Substitutions in a nanobody against a nuclear transport factor 2 family protein

The target is a nuclear transport factor 2 family protein from Algoriphagus.

Target sequence: MSMTEKEQILICEAKFLRAMASGDLALLDSLLDSRLVFHIPSGQFMTKEMDLENFRSVPMKMHQISSEEPIISVFEGVSIVSVVVHLNAEYSGKPVQGKFRHIRIWKKSRENAWKVIGGSGIMLQ

Starting nanobody, numbered sequentially along the chain: QVQLQESGGGLVQAGGSLRLSCTYSGQTSSINWMGWFRQAPGKERETVATINRSGSIAQYADAVKGRFTISRDNAKDTVYLEMNSLKPEDTAVYYCASIVYFGGFLLSENWGQGTQVTVSS

Predicted structure:
Amino acid sequence: MSMTEKEQILICEAKFLRAMASGDLALLDSLLDSRLVFHIPSGQFMTKEMDLENFRSVPMKMHQISSEEPIISVFEGVSIVSVVVHLNAEYSGKPVQGKFRHIRIWKKSRENAWKVIGGSGIMLQ
Amino acid sequence: QVQLQESGGGLVQAGGSLRLSCTYSGQTSSINWMGWFRQAPGKERETVATINRSGSIAQYADAVKGRFTISRDNAKDTVYLEMNSLKPEDTAVYYCASIVYFGGFLLSENWGQGTQVTVSS
Repeated sequence: MSMTEKEQILICEAKFLRAMASGDLALLDSLLDSRLVFHIPSGQFMTKEMDLENFRSVPMKMHQISSEEPIISVFEGVSIVSVVVHLNAEYSGKPVQGKFRHIRIWKKSRENAWKVIGGSGIMLQ
Repeated sequence: QVQLQESGGGLVQAGGSLRLSCTYSGQTSSINWMGWFRQAPGKERETVATINRSGSIAQYADAVKGRFTISRDNAKDTVYLEMNSLKPEDTAVYYCASIVYFGGFLLSENWGQGTQVTVSS
């Protein structure tokens, strides 16, 4: 049985959420393309280096991070994921809870590994 | 909440220099990024420069690279923008912002009221 690209992306999405929840920098580094572009609503670009530095230096404790069923559009070697993510965390000693819509763009590398190359996220409530 | 106050704007001749300051207060322990943004009349607000909590990572818009320097002094709760070799196209209202961002989650965003920079030809 061979996995479809959609099935591969579901595995990658689960790895990505697990890496964020555990602060696993090595796993995050392996899932992020060096030329990653991510926008936040202020218009600022967030690069791979900035994202990894946030995980390294930010005093956040993840209690729970989970996703609803993602919408996945597969193009050969590229996949676009739209997903609602639920966050329950503690940031600098204060509770943070939220519901966010993320778009993530995955591209298959020459080594047949999927890497995030772009995305954006907004708070829903 | 985080409160932000910009200062240091003014009128300057092309080729001149200015230093903007942004003092922040309130719930500042959670801020992981500070930035300077600008908005010229009739244009969208754009990023000028951003800097992380430790000051180890700074990013600049292409239009200001080599001319502007962002820095921060956490002991004084202040972020600076050193602007050199100013051009008329740098004329804008400059805003300071604090950002709490983590792993694709924008948790908070606070803006100052802005300071005018006018560069005459």

All structures and binding outcomes here are computed predictions, not measurements.

Mutant 1. Y101R+E109L is predicted to bind worse than the parent (the best design so far, here the starting nanobody). In the parent's CDR3, Y101 lies against target F38, I40 and M46, and E109 hydrogen-bonds to target S42. Arginine brings charge to a hydrophobic patch, and leucine's side chain cannot hydrogen-bond. Either could be costly, but the mutant has no reliable pose to inspect.

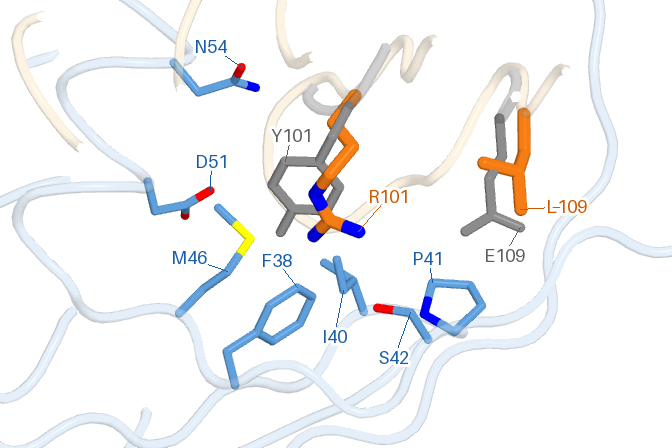
Y101R+E109L near target F38, I40, S42 and M46, with old side chains gray, new ones orange and target residues blue. Dashes in these pictures mark polar contacts in a single prediction; the description keeps to bonds found in a majority of the models.

Mutant 2. On this prediction, I57V+Y101M+F105I would weaken binding. The parent's CDR2 residue I57 touches target E49 and E53, while F105 in CDR3 occupies a largely hydrophobic pocket of target M20, I65, V85, L87, F100 and H102. All three replacements are nonpolar but smaller, and two remove aromatic rings. Poorer packing is plausible, although the mutant cannot be placed with confidence.

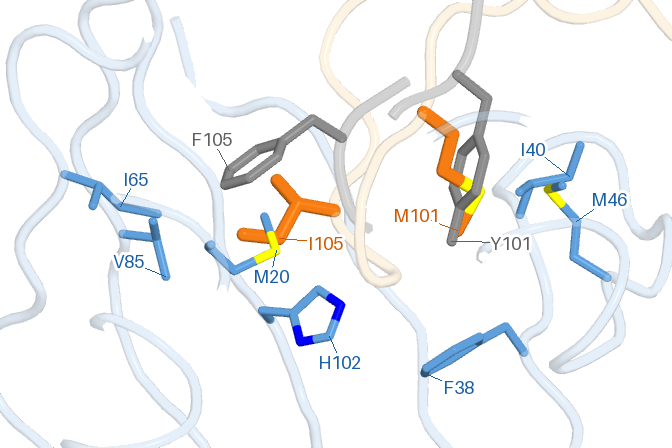
Y101M+F105I with target M20, F38, I40, M46, I65, V85 and H102.

Mutant 3. With F102M+G103V+F105W, the binder is expected to hold the target far less firmly. Binder F102 normally rests among target N54, F55, V58, M60 and M62, and G103 grazes target M20, D51, F55 and H102. Removing one ring, enlarging another and stiffening the backbone between them may spoil the loop's fit. No dependable pose emerges to test that idea.

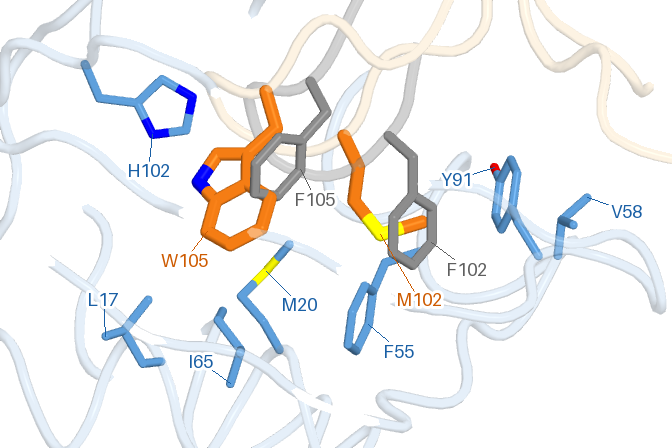
F102M+F105W with target M20, F55, V58, I65 and H102.

Mutant 4. F102Y+F105Y is judged about equivalent to the parent in predicted binding. Binder Y102 keeps target F55, V58, M60 and M62 as neighbors and exchanges N54 for M20. Y105 stays in its pocket but loses target I65. Both rings remain at their sites, which may explain why the added hydroxyls are tolerated as a pair. The parent is retained.

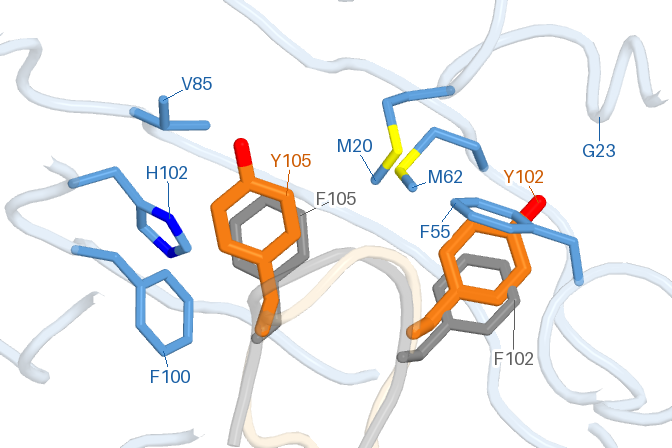
F102Y+F105Y with target M20, F55, M62, V85, F100 and H102.

Mutant 5. G104S+F105L would make binding weaker, according to the calculation. In the parent, the G104 backbone hydrogen-bonds to target H102, which also lines the pocket around binder F105. Serine could restrict that backbone, or leucine could fit the pocket less well than a flat ring. The bound arrangement is uncertain, and the two effects cannot be separated.

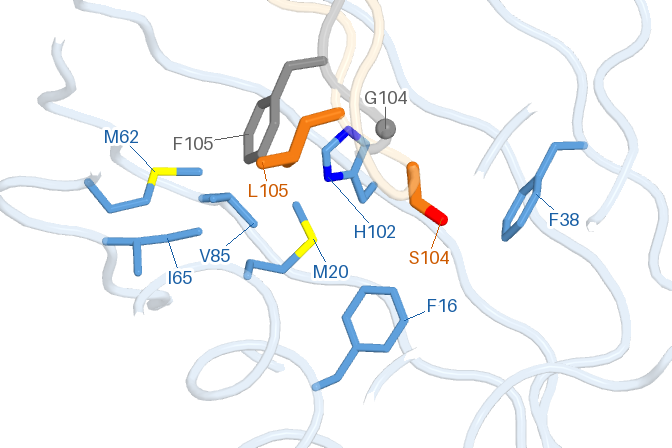
G104S+F105L with target M20, F38, I65, V85 and H102.

Mutant 6. With G103K+G104L, the modelled hold on the target is much weaker. These adjacent CDR3 glycines lie close to the target, G103 near its M20 and F55 and G104 bonded to its H102. Two bulky side chains, one charged, may demand more room and a different loop shape. No convincing placement is found.

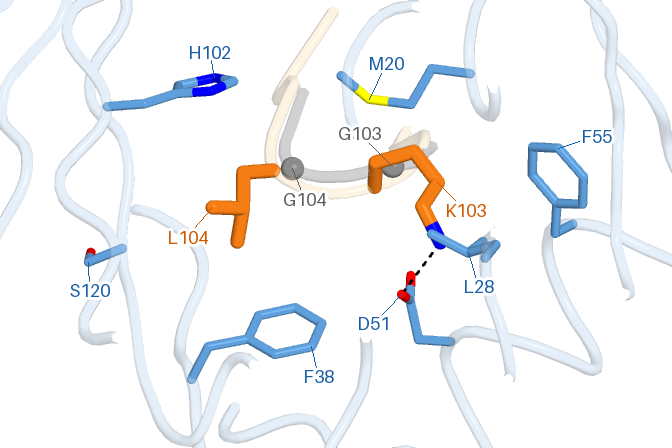
G103K+G104L with target M20, L28, F38, D51, F55 and H102.

Mutant 7. Y101W is computed to bind about as well as the parent. Tryptophan preserves the packing against target F38, I40 and M46 and the backbone hydrogen bond to target N54, and also reaches target D51. The patch appears to accept either aromatic residue without rewarding the larger, so Y101 stays.

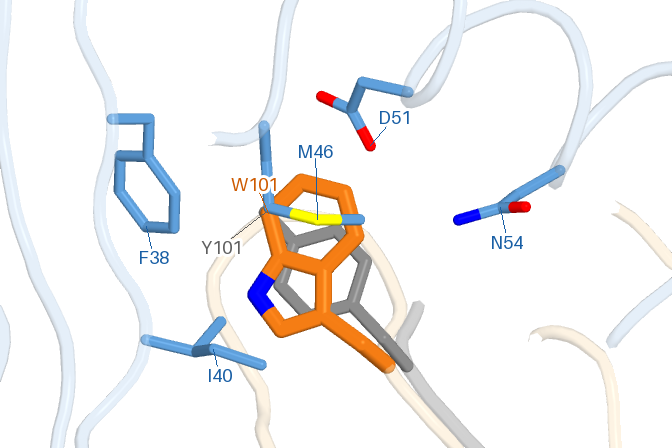
Y101W with target F38, I40, M46, D51 and N54.

Mutant 8. On this prediction, S29G would make little difference to binding. S29 in CDR1 only brushes target S92, whereas glycine forms a backbone hydrogen bond to it. Binder L107 also gains contact with target F100. These additions bring no evident benefit, and the substitution is not adopted.

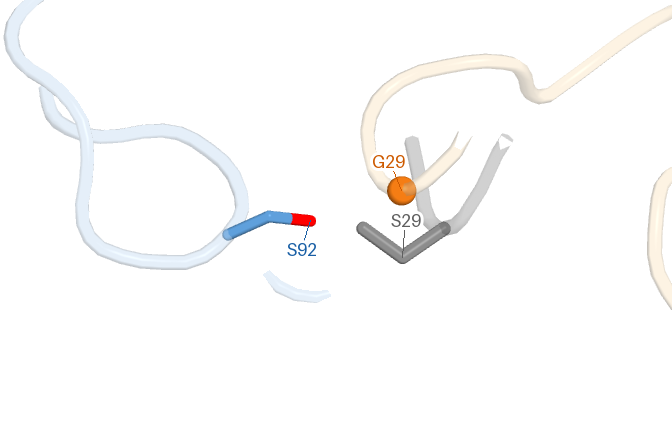
S29G beside target S92.

Mutant 9. With I57T+F102W+S108D, the binder is predicted to hold the target far more firmly. Binder S108 has no persistent partner, but D108 forms a salt bridge with target K94. W102 retains target F55, V58, M60 and M62 and trades N54 for M20, a hydrophobic setting suited to a large ring. T57 contacts target M50 instead of E49 and E53. CDR1 also changes partners: S29 and S30 hydrogen-bond to target S92 and N32 to target S57, while some contacts with target N54, V58 and Y91 lapse. The salt bridge and larger ring are plausible contributors, though no substitution is isolated. This mutant becomes the parent.

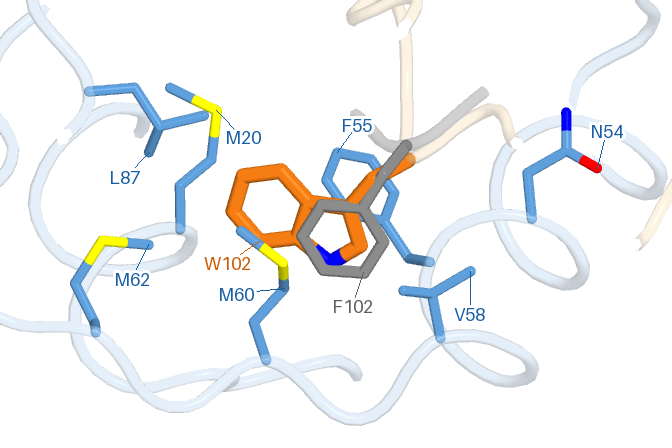
F102W with target M20, F55, V58, M60, M62 and L87.

Mutant 10. F105Y is judged worse than the new parent in predicted binding. Tyrosine keeps target V85, F100 and H102 as packing partners and hydrogen-bonds to H102, but loses target M20. Elsewhere, binder Y101 gains a hydrogen bond to target Q44, and S29 loses its bond to target S92. The lengthened ring may fit awkwardly in this parent, and F105 is kept.

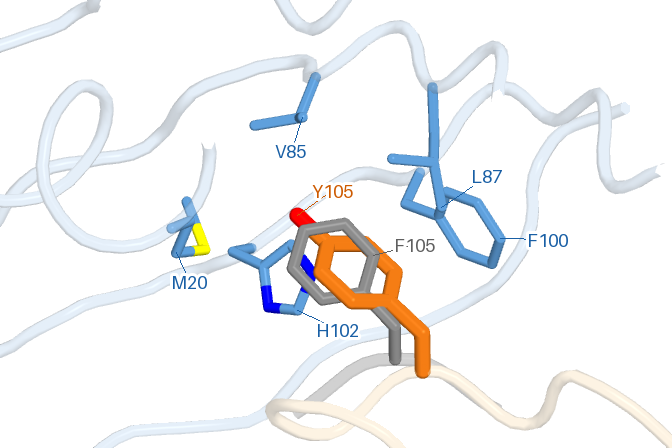
F105Y with target M20, V85, L87, F100 and H102.

Mutant 11. S29G+G103V+D108N would, as modelled, make binding much weaker. Neutral N108 loses the salt bridge to target K94 and only skims target Y91. Binder positions 29 and 30 both lose their hydrogen bonds to target S92. V103 gains packing against target F16, M20, L28 and F55, possibly at the cost of loop strain. The lost polar interactions could equally explain the decline, and the parent stands.

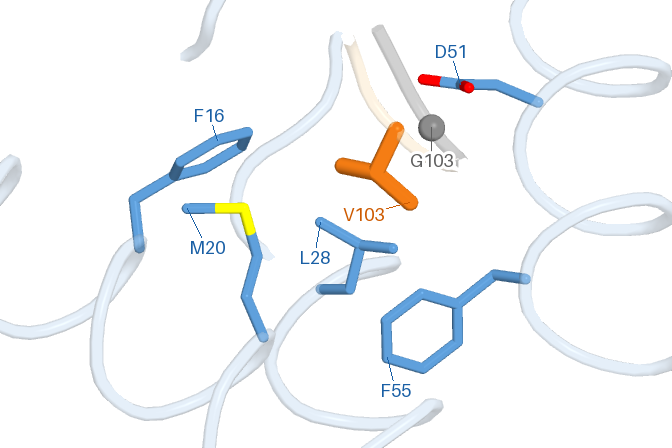
G103V with target F16, M20, L28, D51 and F55.

Mutant 12. With F105N, the binder is expected to hold the target about as firmly as before. Asparagine gives up target M20 and V85, still touches target F100 and hydrogen-bonds to target H102. Binder N52 gains contacts with target M50 and E53, while hydrogen bonds to target S92 and S42 disappear. A ring at 105 thus seems dispensable here, though the contacts do not clearly explain why asparagine fares better than tyrosine. The parent is unchanged.

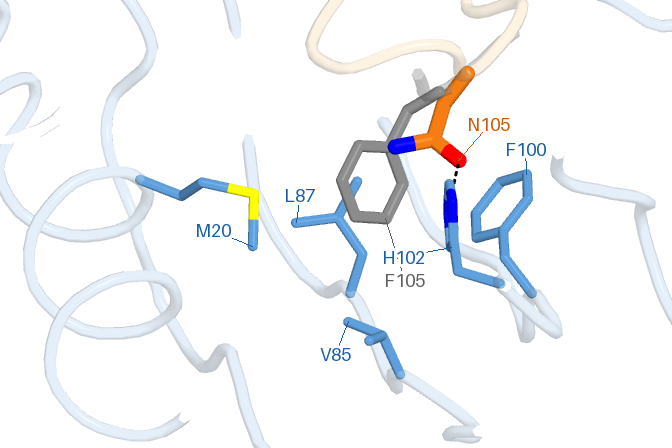
F105N with target M20, V85, L87, F100 and H102.

Mutant 13. G104D is computed to bind better than the parent. The new residue packs against target F38, and its backbone hydrogen bond switches from target H102 to D51. Binder Y101 gains target Q44 and W102 gains target I65, although N32 loses a hydrogen bond to target N54. The closer fit of CDR3 apparently outweighs placing a negative charge near target D51. G104D is carried forward.

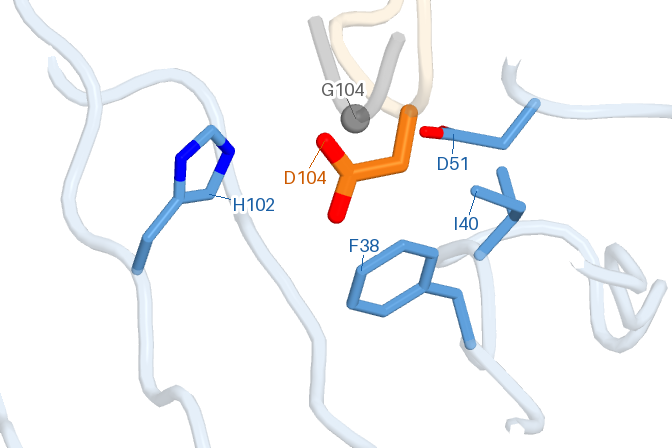
G104D with target F38, I40, D51 and H102.

Mutant 14. On this prediction, S30A+D104S would strengthen binding. S104 preserves the contact with target F38 and the backbone bond to target D51 while removing the like-charge pairing. A30 still rests on target Y91 but loses the hydrogen bond to target S92. Relief of repulsion is the likelier explanation, although neither substitution is tested alone. Serine's presence in the weaker mutant 5 suggests that F105L or the earlier loop context matters there. Both substitutions enter the parent.

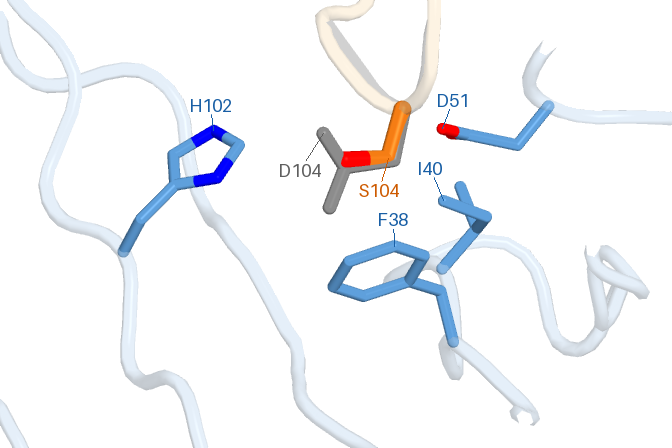
D104S with target F38, I40, D51 and H102.

Mutant 15. With T50D+G103L+L107D, the predicted hold on the target is far weaker. In the parent, CDR2 residue T50 touches target Q44, the G103 backbone bonds to target N54, and L107 lies against target M60, Y91 and V96. Aspartate is a poor chemical match for that last, hydrophobic surface, and leucine at 103 may distort the loop. Without a trustworthy pose, both explanations remain tentative.

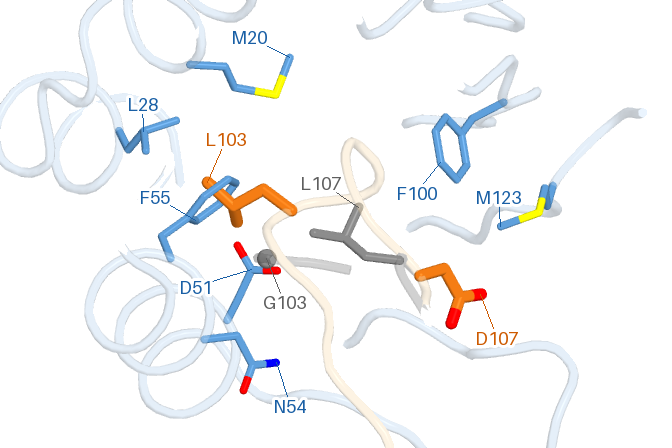
G103L+L107D laid onto the parent's pose, with target M20, L28, D51, N54, F55, F100 and M123.

The best design overall is mutant 14, which differs from the start by S30A+I57T+F102W+G104S+S108D. It is predicted to bind far better than the starting nanobody, and its interface is modelled with confidence.

Final sequence: QVQLQESGGGLVQAGGSLRLSCTYSGQTSAINWMGWFRQAPGKERETVATINRSGSTAQYADAVKGRFTISRDNAKDTVYLEMNSLKPEDTAVYYCASIVYWGSFLLDENWGQGTQVTVSS

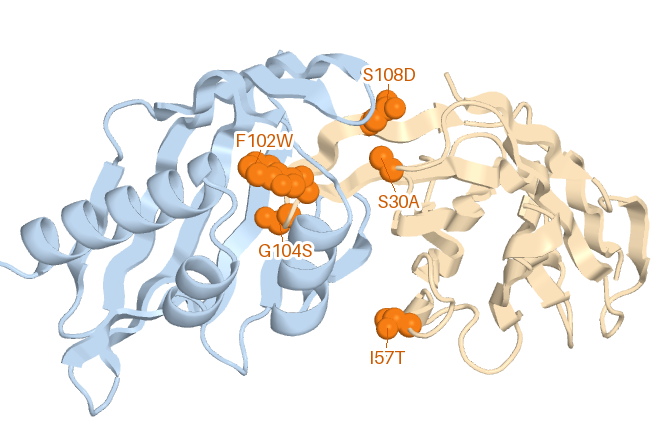
The final complex, with the target pale blue, the binder pale orange and side chains that differ from the start as orange spheres.

The predictions favor a binder whose CDR3 carries most of the interface. Position 101 suits tyrosine or tryptophan against target I40 and M46. Position 102 suits an aromatic ring among target M20, F55, V58, M60 and M62, with tryptophan in the best design. At 104, the favored combination has a small, neutral side chain that reaches target F38 without repelling target D51. Phenylalanine or asparagine serves at 105, beside target F100 and H102. The best design also keeps hydrophobic L107 against target M60, Y91 and V96, and acidic D108 opposite target K94. CDR1 adds support around target Y91 and S92, and CDR2 around target Q44 and M50.

The predictions disfavor tyrosine at 105 alongside W102. They also argue for keeping glycine at 103, since every mutant replacing it fares far worse, and against nonaromatic residues at 101 or 102, charge at 107 or loss of the acid at 108. These last cautions rest on combined substitutions, so the share of each is unresolved.